How does a small protein grip a surface that is part oily and part charged? This site on the antibiotic biosynthesis monooxygenase from Paenibacillus mixes hydrophobic side chains, strand backbone and helices rich in arginine and glutamate. The 91-residue minibinder meets it with a loop and two helices. All structures and binding effects here are computed, not measured in a lab.

Target: MYIEMLTIVVQEGFAEQVAARFTAPAEVEKAEGFLDLSVMAKRPSKGEQEVIVMIRWSSEAHWKAWEVSEPHLEGHRRERERGKPPFVVSSKSAVYAVHATKGPAGAE

Starting binder: GKKGKKIYLYPYKPDPEDVISLAIFAIEVAEKKGTEASTRHAVEFIRELLEFAKSQLSEKEFRSVVKSIYREAKEKGFSEVHLDVLLEALR

Predicted structure:
Amino acid sequence: MYIEMLTIVVQEGFAEQVAARFTAPAEVEKAEGFLDLSVMAKRPSKGEQEVIVMIRWSSEAHWKAWEVSEPHLEGHRRERERGKPPFVVSSKSAVYAVHATKGPAGAE
Amino acid sequence: GKKGKKIYLYPYKPDPEDVISLAIFAIEVAEKKGTEASTRHAVEFIRELLEFAKSQLSEKEFRSVVKSIYREAKEKGFSEVHLDVLLEALR
């Protein structure tokens, strides 16, 4: 399992706009190996709020195949043309191989 | 020219290591397939990936990333068409 994390810091009051954007129907949820997408918001601090978009993939190969795919490229072209929204303070991505997972007690 | 319609996704700074890994992966897929269509797709992907990276990274980080991709691609003996798109990005 492979996790993609987008960390998006917004001005306070804009976290729900990020969540709505990432939960709208999109091409990513059709990709082979897509497991789920979660949007998480940290409590606001100093007029800003951190939002995490966490995407779970079956494998690194599935994530790579999505990243190089035409639907992803097209979304990228649109982002480049629009530019950064004024309420986005910063954003970054990182990916993680899942080395271990625990289930609820008794599922062992 | 202008291409496609705008559908807004939030921009984010790419991890330089992921840019390198994805570029190499795209070339490896094209080299394995060995068709003109797969080569054209990989070249187009790399141009888009590097345009995105250039817009999000500092000039120093961007050039370091492209040079790293080029070194690995050359070490792996990838075809000249793939090497040329990387050199294009450094100009």

Mutations always refer to the binder, and each variant builds on the best design so far.

## Proline in the loop

The binder's K13 pairs its backbone with target S91 and S93 and lies against K92. Does K13P leave binding intact?

Prediction: yes, and it improves it greatly. The pose shifts, P13 meets target W63, and binder Y8 and L9 form backbone hydrogen bonds to S91. Proline has no backbone NH, so it may discourage the old pairing in favor of a better one. K13P is kept.

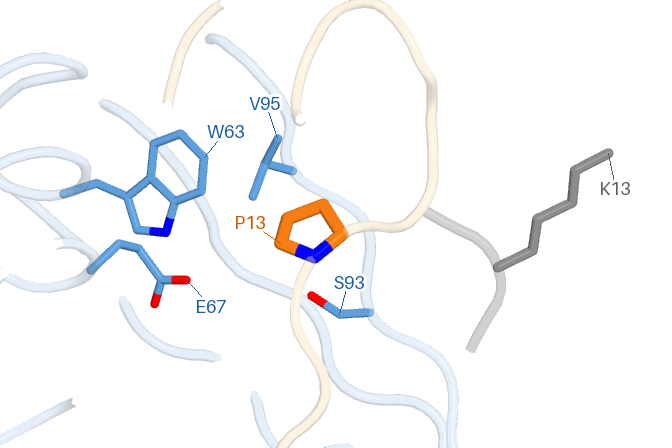
K13P near target W63 and S93, with the old side chain gray, the new one orange and target residues blue. Throughout, dashed lines are the polar contacts of just the one model drawn; a bond that most other predictions lack is treated as absent in the text.

## Across both helices

Binder L22 rests on target W63, K64 and E67, F45 on E67 and V68, and E48 on L73. How do L22Y, F45H and E48Y affect binding?

Prediction: sharply reduced binding. No reliable pose emerges, leaving no contacts to show which mutation is responsible.

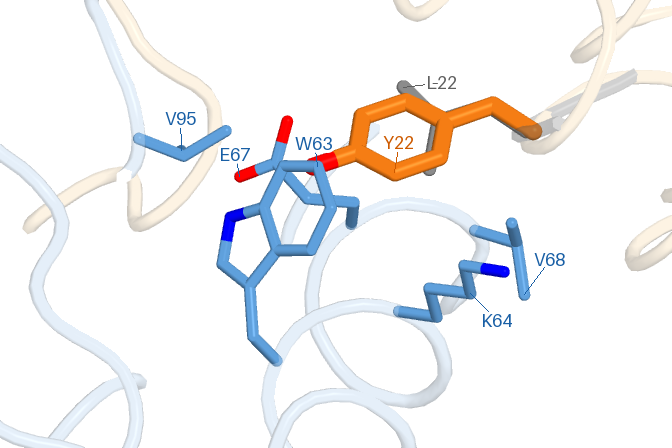
L22Y on the earlier pose, near target W63, K64 and E67.

## One ring removed, one added

Binder Y12 touches target H72 and H76, L22 sits by W63, and E51 forms a salt bridge with R80. Suppose we introduce Y12G, L22Y and E51D: what happens?

Prediction: binding decreases steeply, again without a dependable pose. L22Y appears in both variants and may crowd the interface, but it is never tested alone.

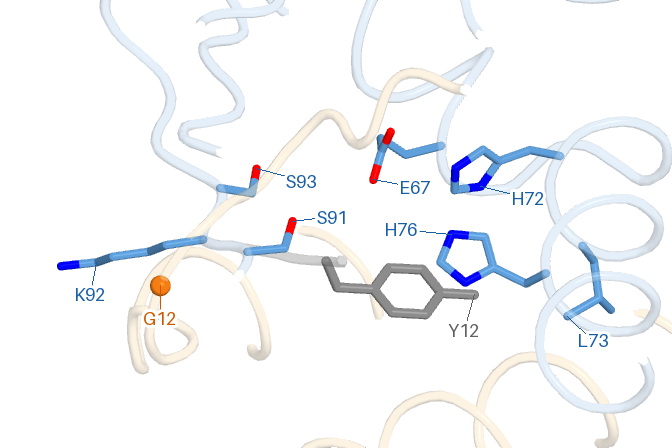
Y12G on the earlier pose, near target H72 and H76.

## Resizing loop side chains

Binder L9 nestles against target I8, R21 and F22 and hydrogen-bonds through its backbone to E79 and S91. Y12 touches H72 and H76, and E48 touches L73. What consequence do L9Y, Y12V and E48N have?

Prediction: binding becomes much weaker. The pose moves, Y9 lacks those hydrogen bonds, and V12 and N48 only graze the target. The loop probably fits less well.

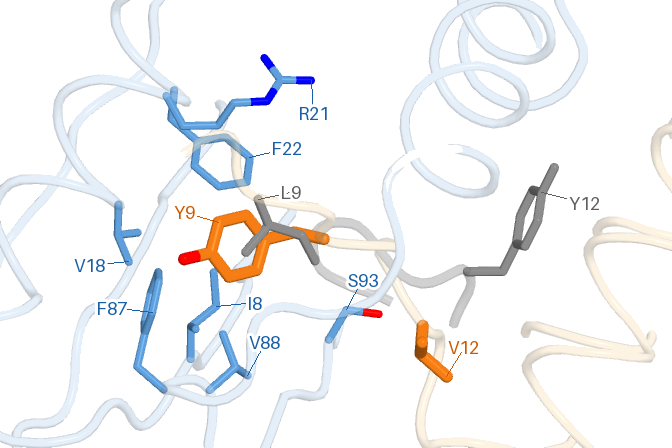
L9Y and Y12V, with target I8, R21, F22 and S93.

## Glutamine at 13

Binder P13 leans on target W63. Does P13Q outperform the best design so far?

Prediction: no, it underperforms badly. Q13 makes a backbone hydrogen bond to target S93, but the pose shifts and binder Y10 leaves L6 and F22. Pairing with S93 may pull the loop out of a better position.

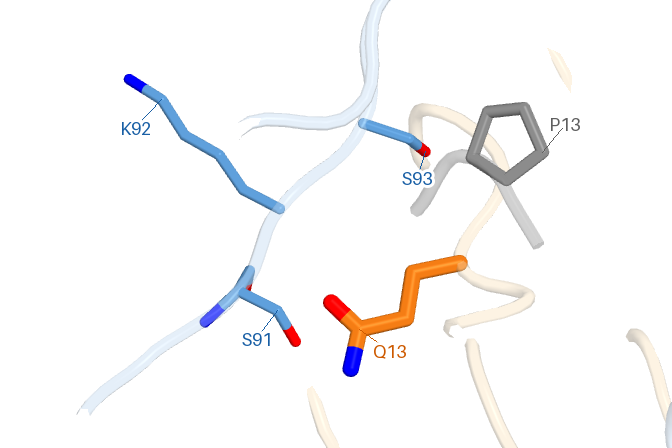
P13Q beside target S91, K92 and S93.

## From acid to amide

Binder E51 forms a salt bridge with target R80. Does E51Q compromise binding?

Prediction: no, it roughly matches the best design so far. Q51 hydrogen-bonds to R80 instead, suggesting the negative charge adds little. E51 stays.

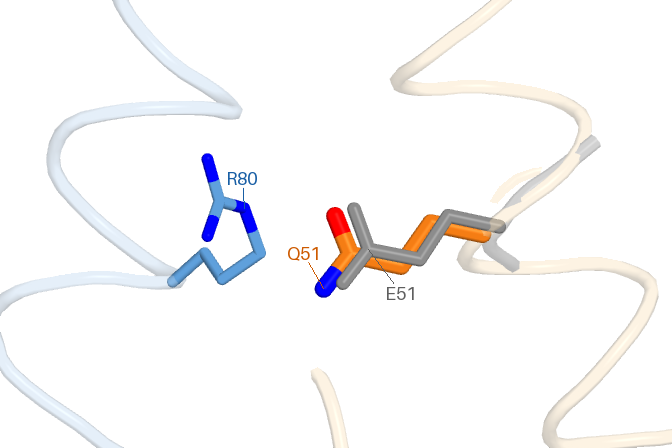
E51Q beside target R80.

## Tyrosine at 26

Binder A26 sits against target V68. Does A26Y leave binding intact?

Prediction: no, it impairs binding severely, and no trustworthy pose is found. A space that suits a methyl group probably cannot hold a ring.

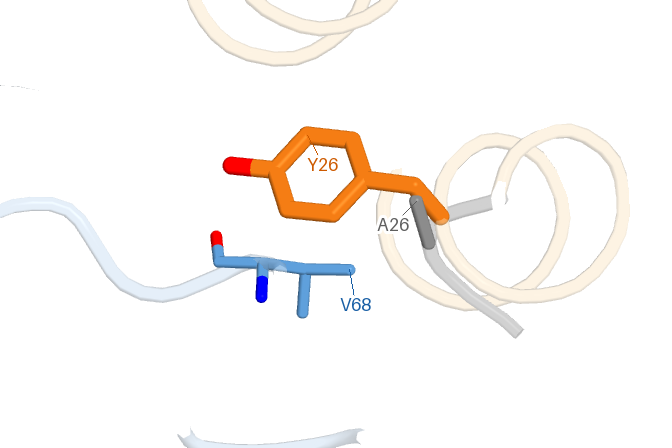
A26Y beside target V68.

## Two aromatics and a serine

Binder I7 contacts target K84 and S90, P13 contacts W63, and F25 covers K64, A65 and V68. How does the I7F, P13S and F25Y variant fare?

Prediction: enhanced binding. F7 spreads over target K84, P85, V88 and S91, Y25 keeps the same partners, and S13 only brushes S93. Binder Y10 and Y12 gain hydrogen bonds to W66 and H76. Better loop seating may explain the gain, though no single mutation can be credited. All three carry forward.

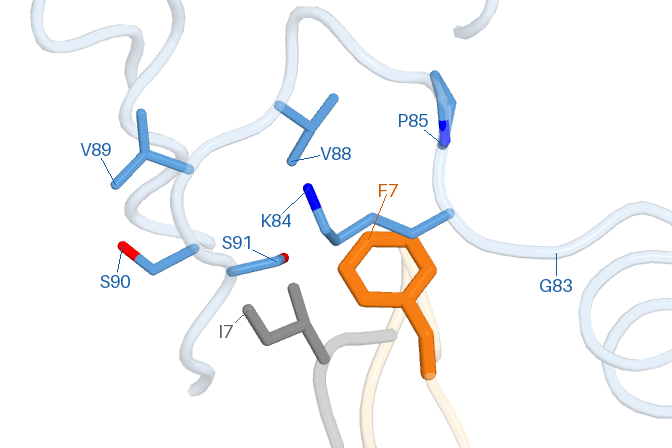
I7F among target K84, P85, V88 and S91.

## Three polar replacements

Binder F7 lies on the target patch around P85, while F52 and L87 have no consistent partners. If we introduce F7S, F52N and L87K, what happens?

Prediction: binding increases. S7 hydrogen-bonds to target H76 and E79, and binder G4 and K6 gain hydrogen bonds to R80 and S91. N52 skims H76, and K87 makes no lasting contact. The new polar network may help, but the mutations' effects are inseparable. All three are kept.

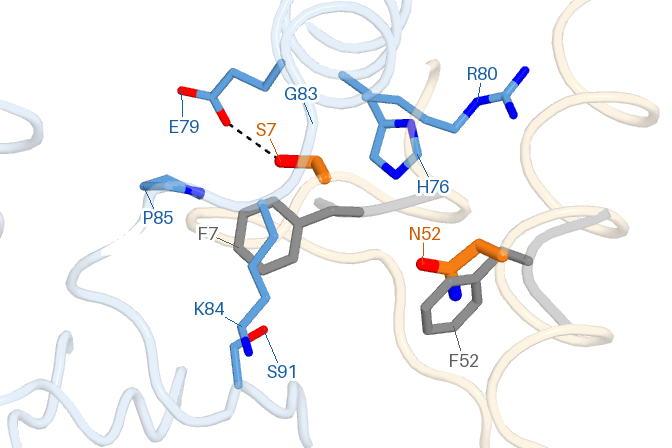
F7S and F52N, with target H76, E79 and R80.

## Charges on the second helix

Binder E44 forms a salt bridge with target R77. E48 forms one with R80 and hydrogen-bonds to H76, while E51 now has no regular partner. What consequence do E44D, E48R and E51K have?

Prediction: binding becomes far weaker. D44 touches only target L73, both salt bridges disappear, and R48 and K51 bring positive charge near R80. Repulsion is a likely contributor.

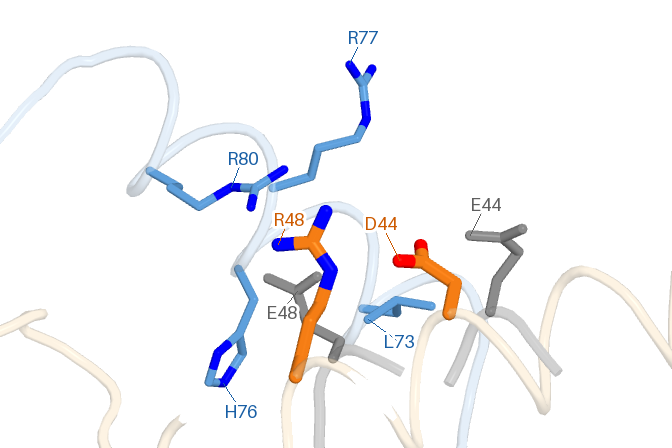
E48R and E44D, with target L73, R77 and R80.

## Glutamine and two branched residues

Binder G4 pairs with target R80's backbone, S13 brushes S93, and F45 covers E67 and V68. Do G4Q, S13T and F45I outperform the best design so far?

Prediction: no, they fall far short. In a shifted pose, Q4 loses contact, I45 touches target V68 and L73, and T13 pairs with S91 and S93. That echoes the original K13 arrangement, which may be part of the cost.

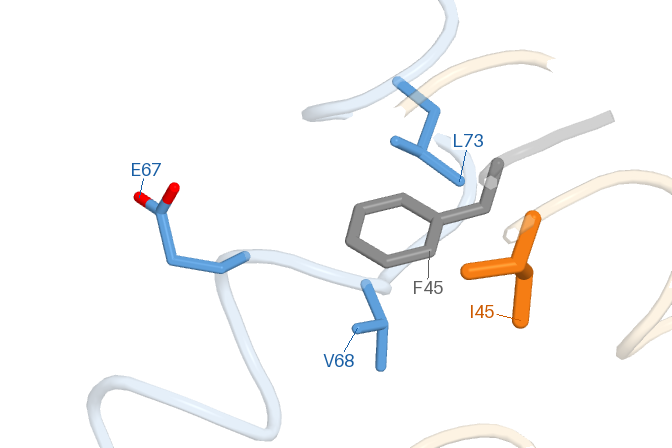
F45I near target E67, V68 and L73.

## Three new rings

Binder Y12 rests on target H72 and H76, A26 on V68, and F45 on E67 and V68. Do Y12H, A26P and F45W compromise binding?

Prediction: yes, heavily. H12 keeps only target H76, while P26 and W45 both trade V68 for L73. Proline may also distort the first helix.

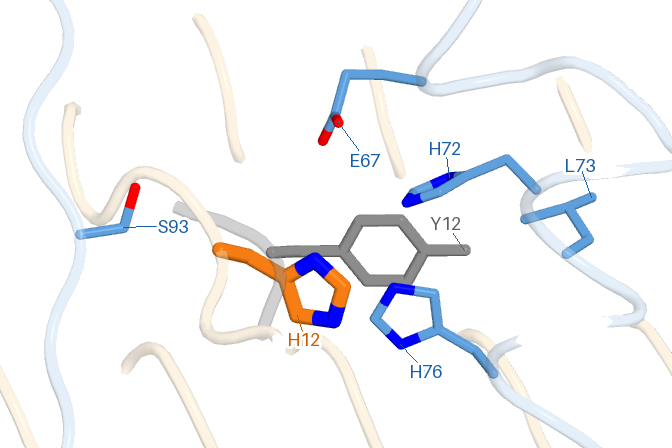
Y12H near target H72 and H76.

## Fewer hydroxyls, a shorter acid

Binder S7 hydrogen-bonds to target H76 and E79, Y8 lies along G83, K84 and P85, and E48 pairs with R80. Do S7I, Y8F and E48D leave binding intact?

Prediction: yes, essentially untouched. I7 rests on target H76 and R80, F8 covers the same loop, and D48 retains the salt bridge. New backbone hydrogen bonds from binder L9 and Y10 may offset those lost at G4, K6 and S7. The mutations are not adopted.

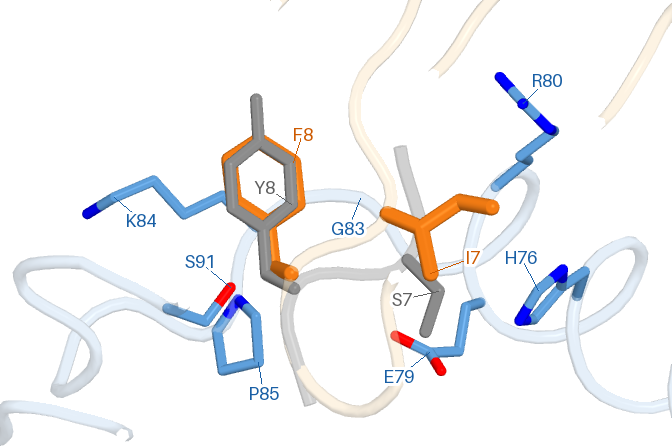
Y8F and S7I, with target H76, R80, K84 and P85.

## Alanine and neutral replacements

Binder Y25 covers target K64, A65 and V68, while E44 and E48 pair with R77 and R80. How does the Y25A, E44N and E48Y variant fare?

Prediction: greatly reduced binding. A25 reaches only target K64, N44 hardly touches anything, and Y48 stays in contact without a salt bridge. Lost packing and lost charge pairing could both contribute.

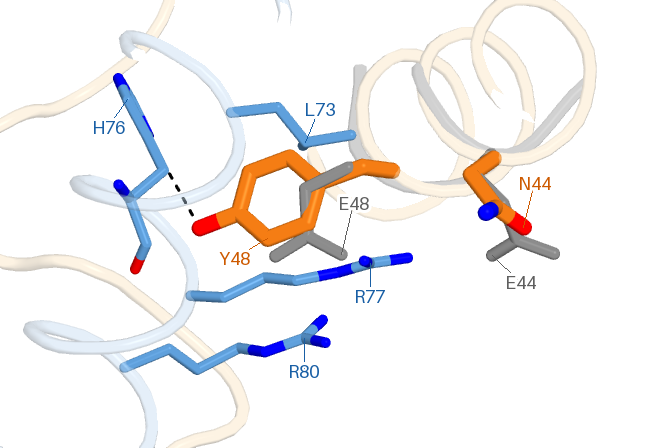
E48Y and E44N, with target H76, R77 and R80.

## Leucine at 10

Binder Y10 hydrogen-bonds to target E4 and W66 and sits among L6, F22, I55 and H72. If we introduce Y10L, what happens?

Prediction: binding decreases sharply. L10 keeps target F22 but otherwise turns to H76 and E79. The pocket seems to need tyrosine's reach and polar tip, which leucine lacks.

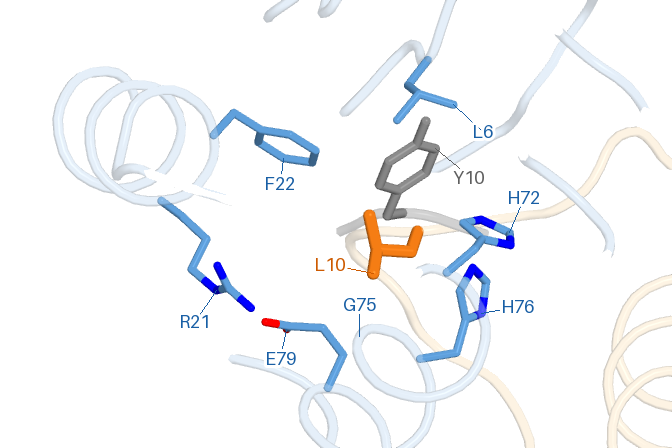
Y10L near target L6, F22, H76 and E79.

## Three hydrophobic replacements

Binder S13 brushes target S93, S21 hydrogen-bonds to K64, and E44 pairs with R77. What consequence do S13L, S21V and E44L have?

Prediction: binding becomes much weaker. V21 and L44 make only glancing contact, and L13's backbone bonds to target S93. Nonpolar side chains probably make poor partners for K64 and R77.

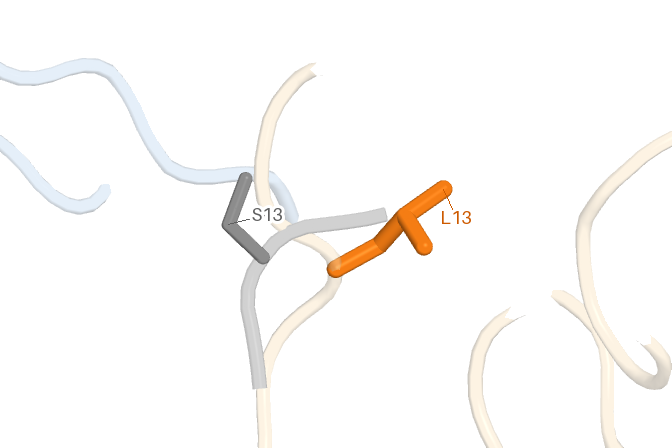
S13L, with the old binder laid onto the new pose.

## What this target wants

The best design overall carries I7S, K13S, F25Y, F52N and L87K relative to the start. It is predicted to bind far better, with a confidently modelled interface.

Final binder: GKKGKKSYLYPYSPDPEDVISLAIYAIEVAEKKGTEASTRHAVEFIRELLENAKSQLSEKEFRSVVKSIYREAKEKGFSEVHLDVLKEALR

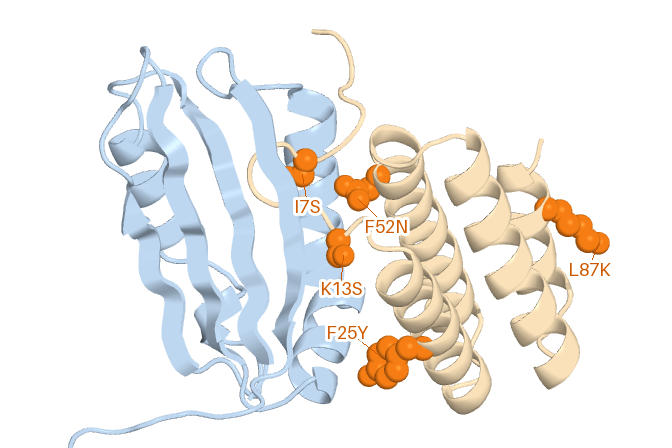
The final complex, with the target pale blue, the binder pale orange and changed side chains as orange spheres.

The predictions favor tyrosine at binder position 10, bonded to target E4 and W66, and a small alanine at 26 against V68. They favor proline or serine at 13, where every design pairing with target S93 does poorly.

Evidence from combined mutations is less direct. It supports keeping binder L9 by target F22, Y12 by H72 and H76, L22 by W63, a polar S21 by K64, and aromatics at 25 and 45 around V68. Acids at 44 and 48 suit target R77 and R80, while position 7 looks adaptable.

The computed results argue against bulk at binder positions 22 and 26, positive charge facing target R80, and trading the Y10 ring for leucine.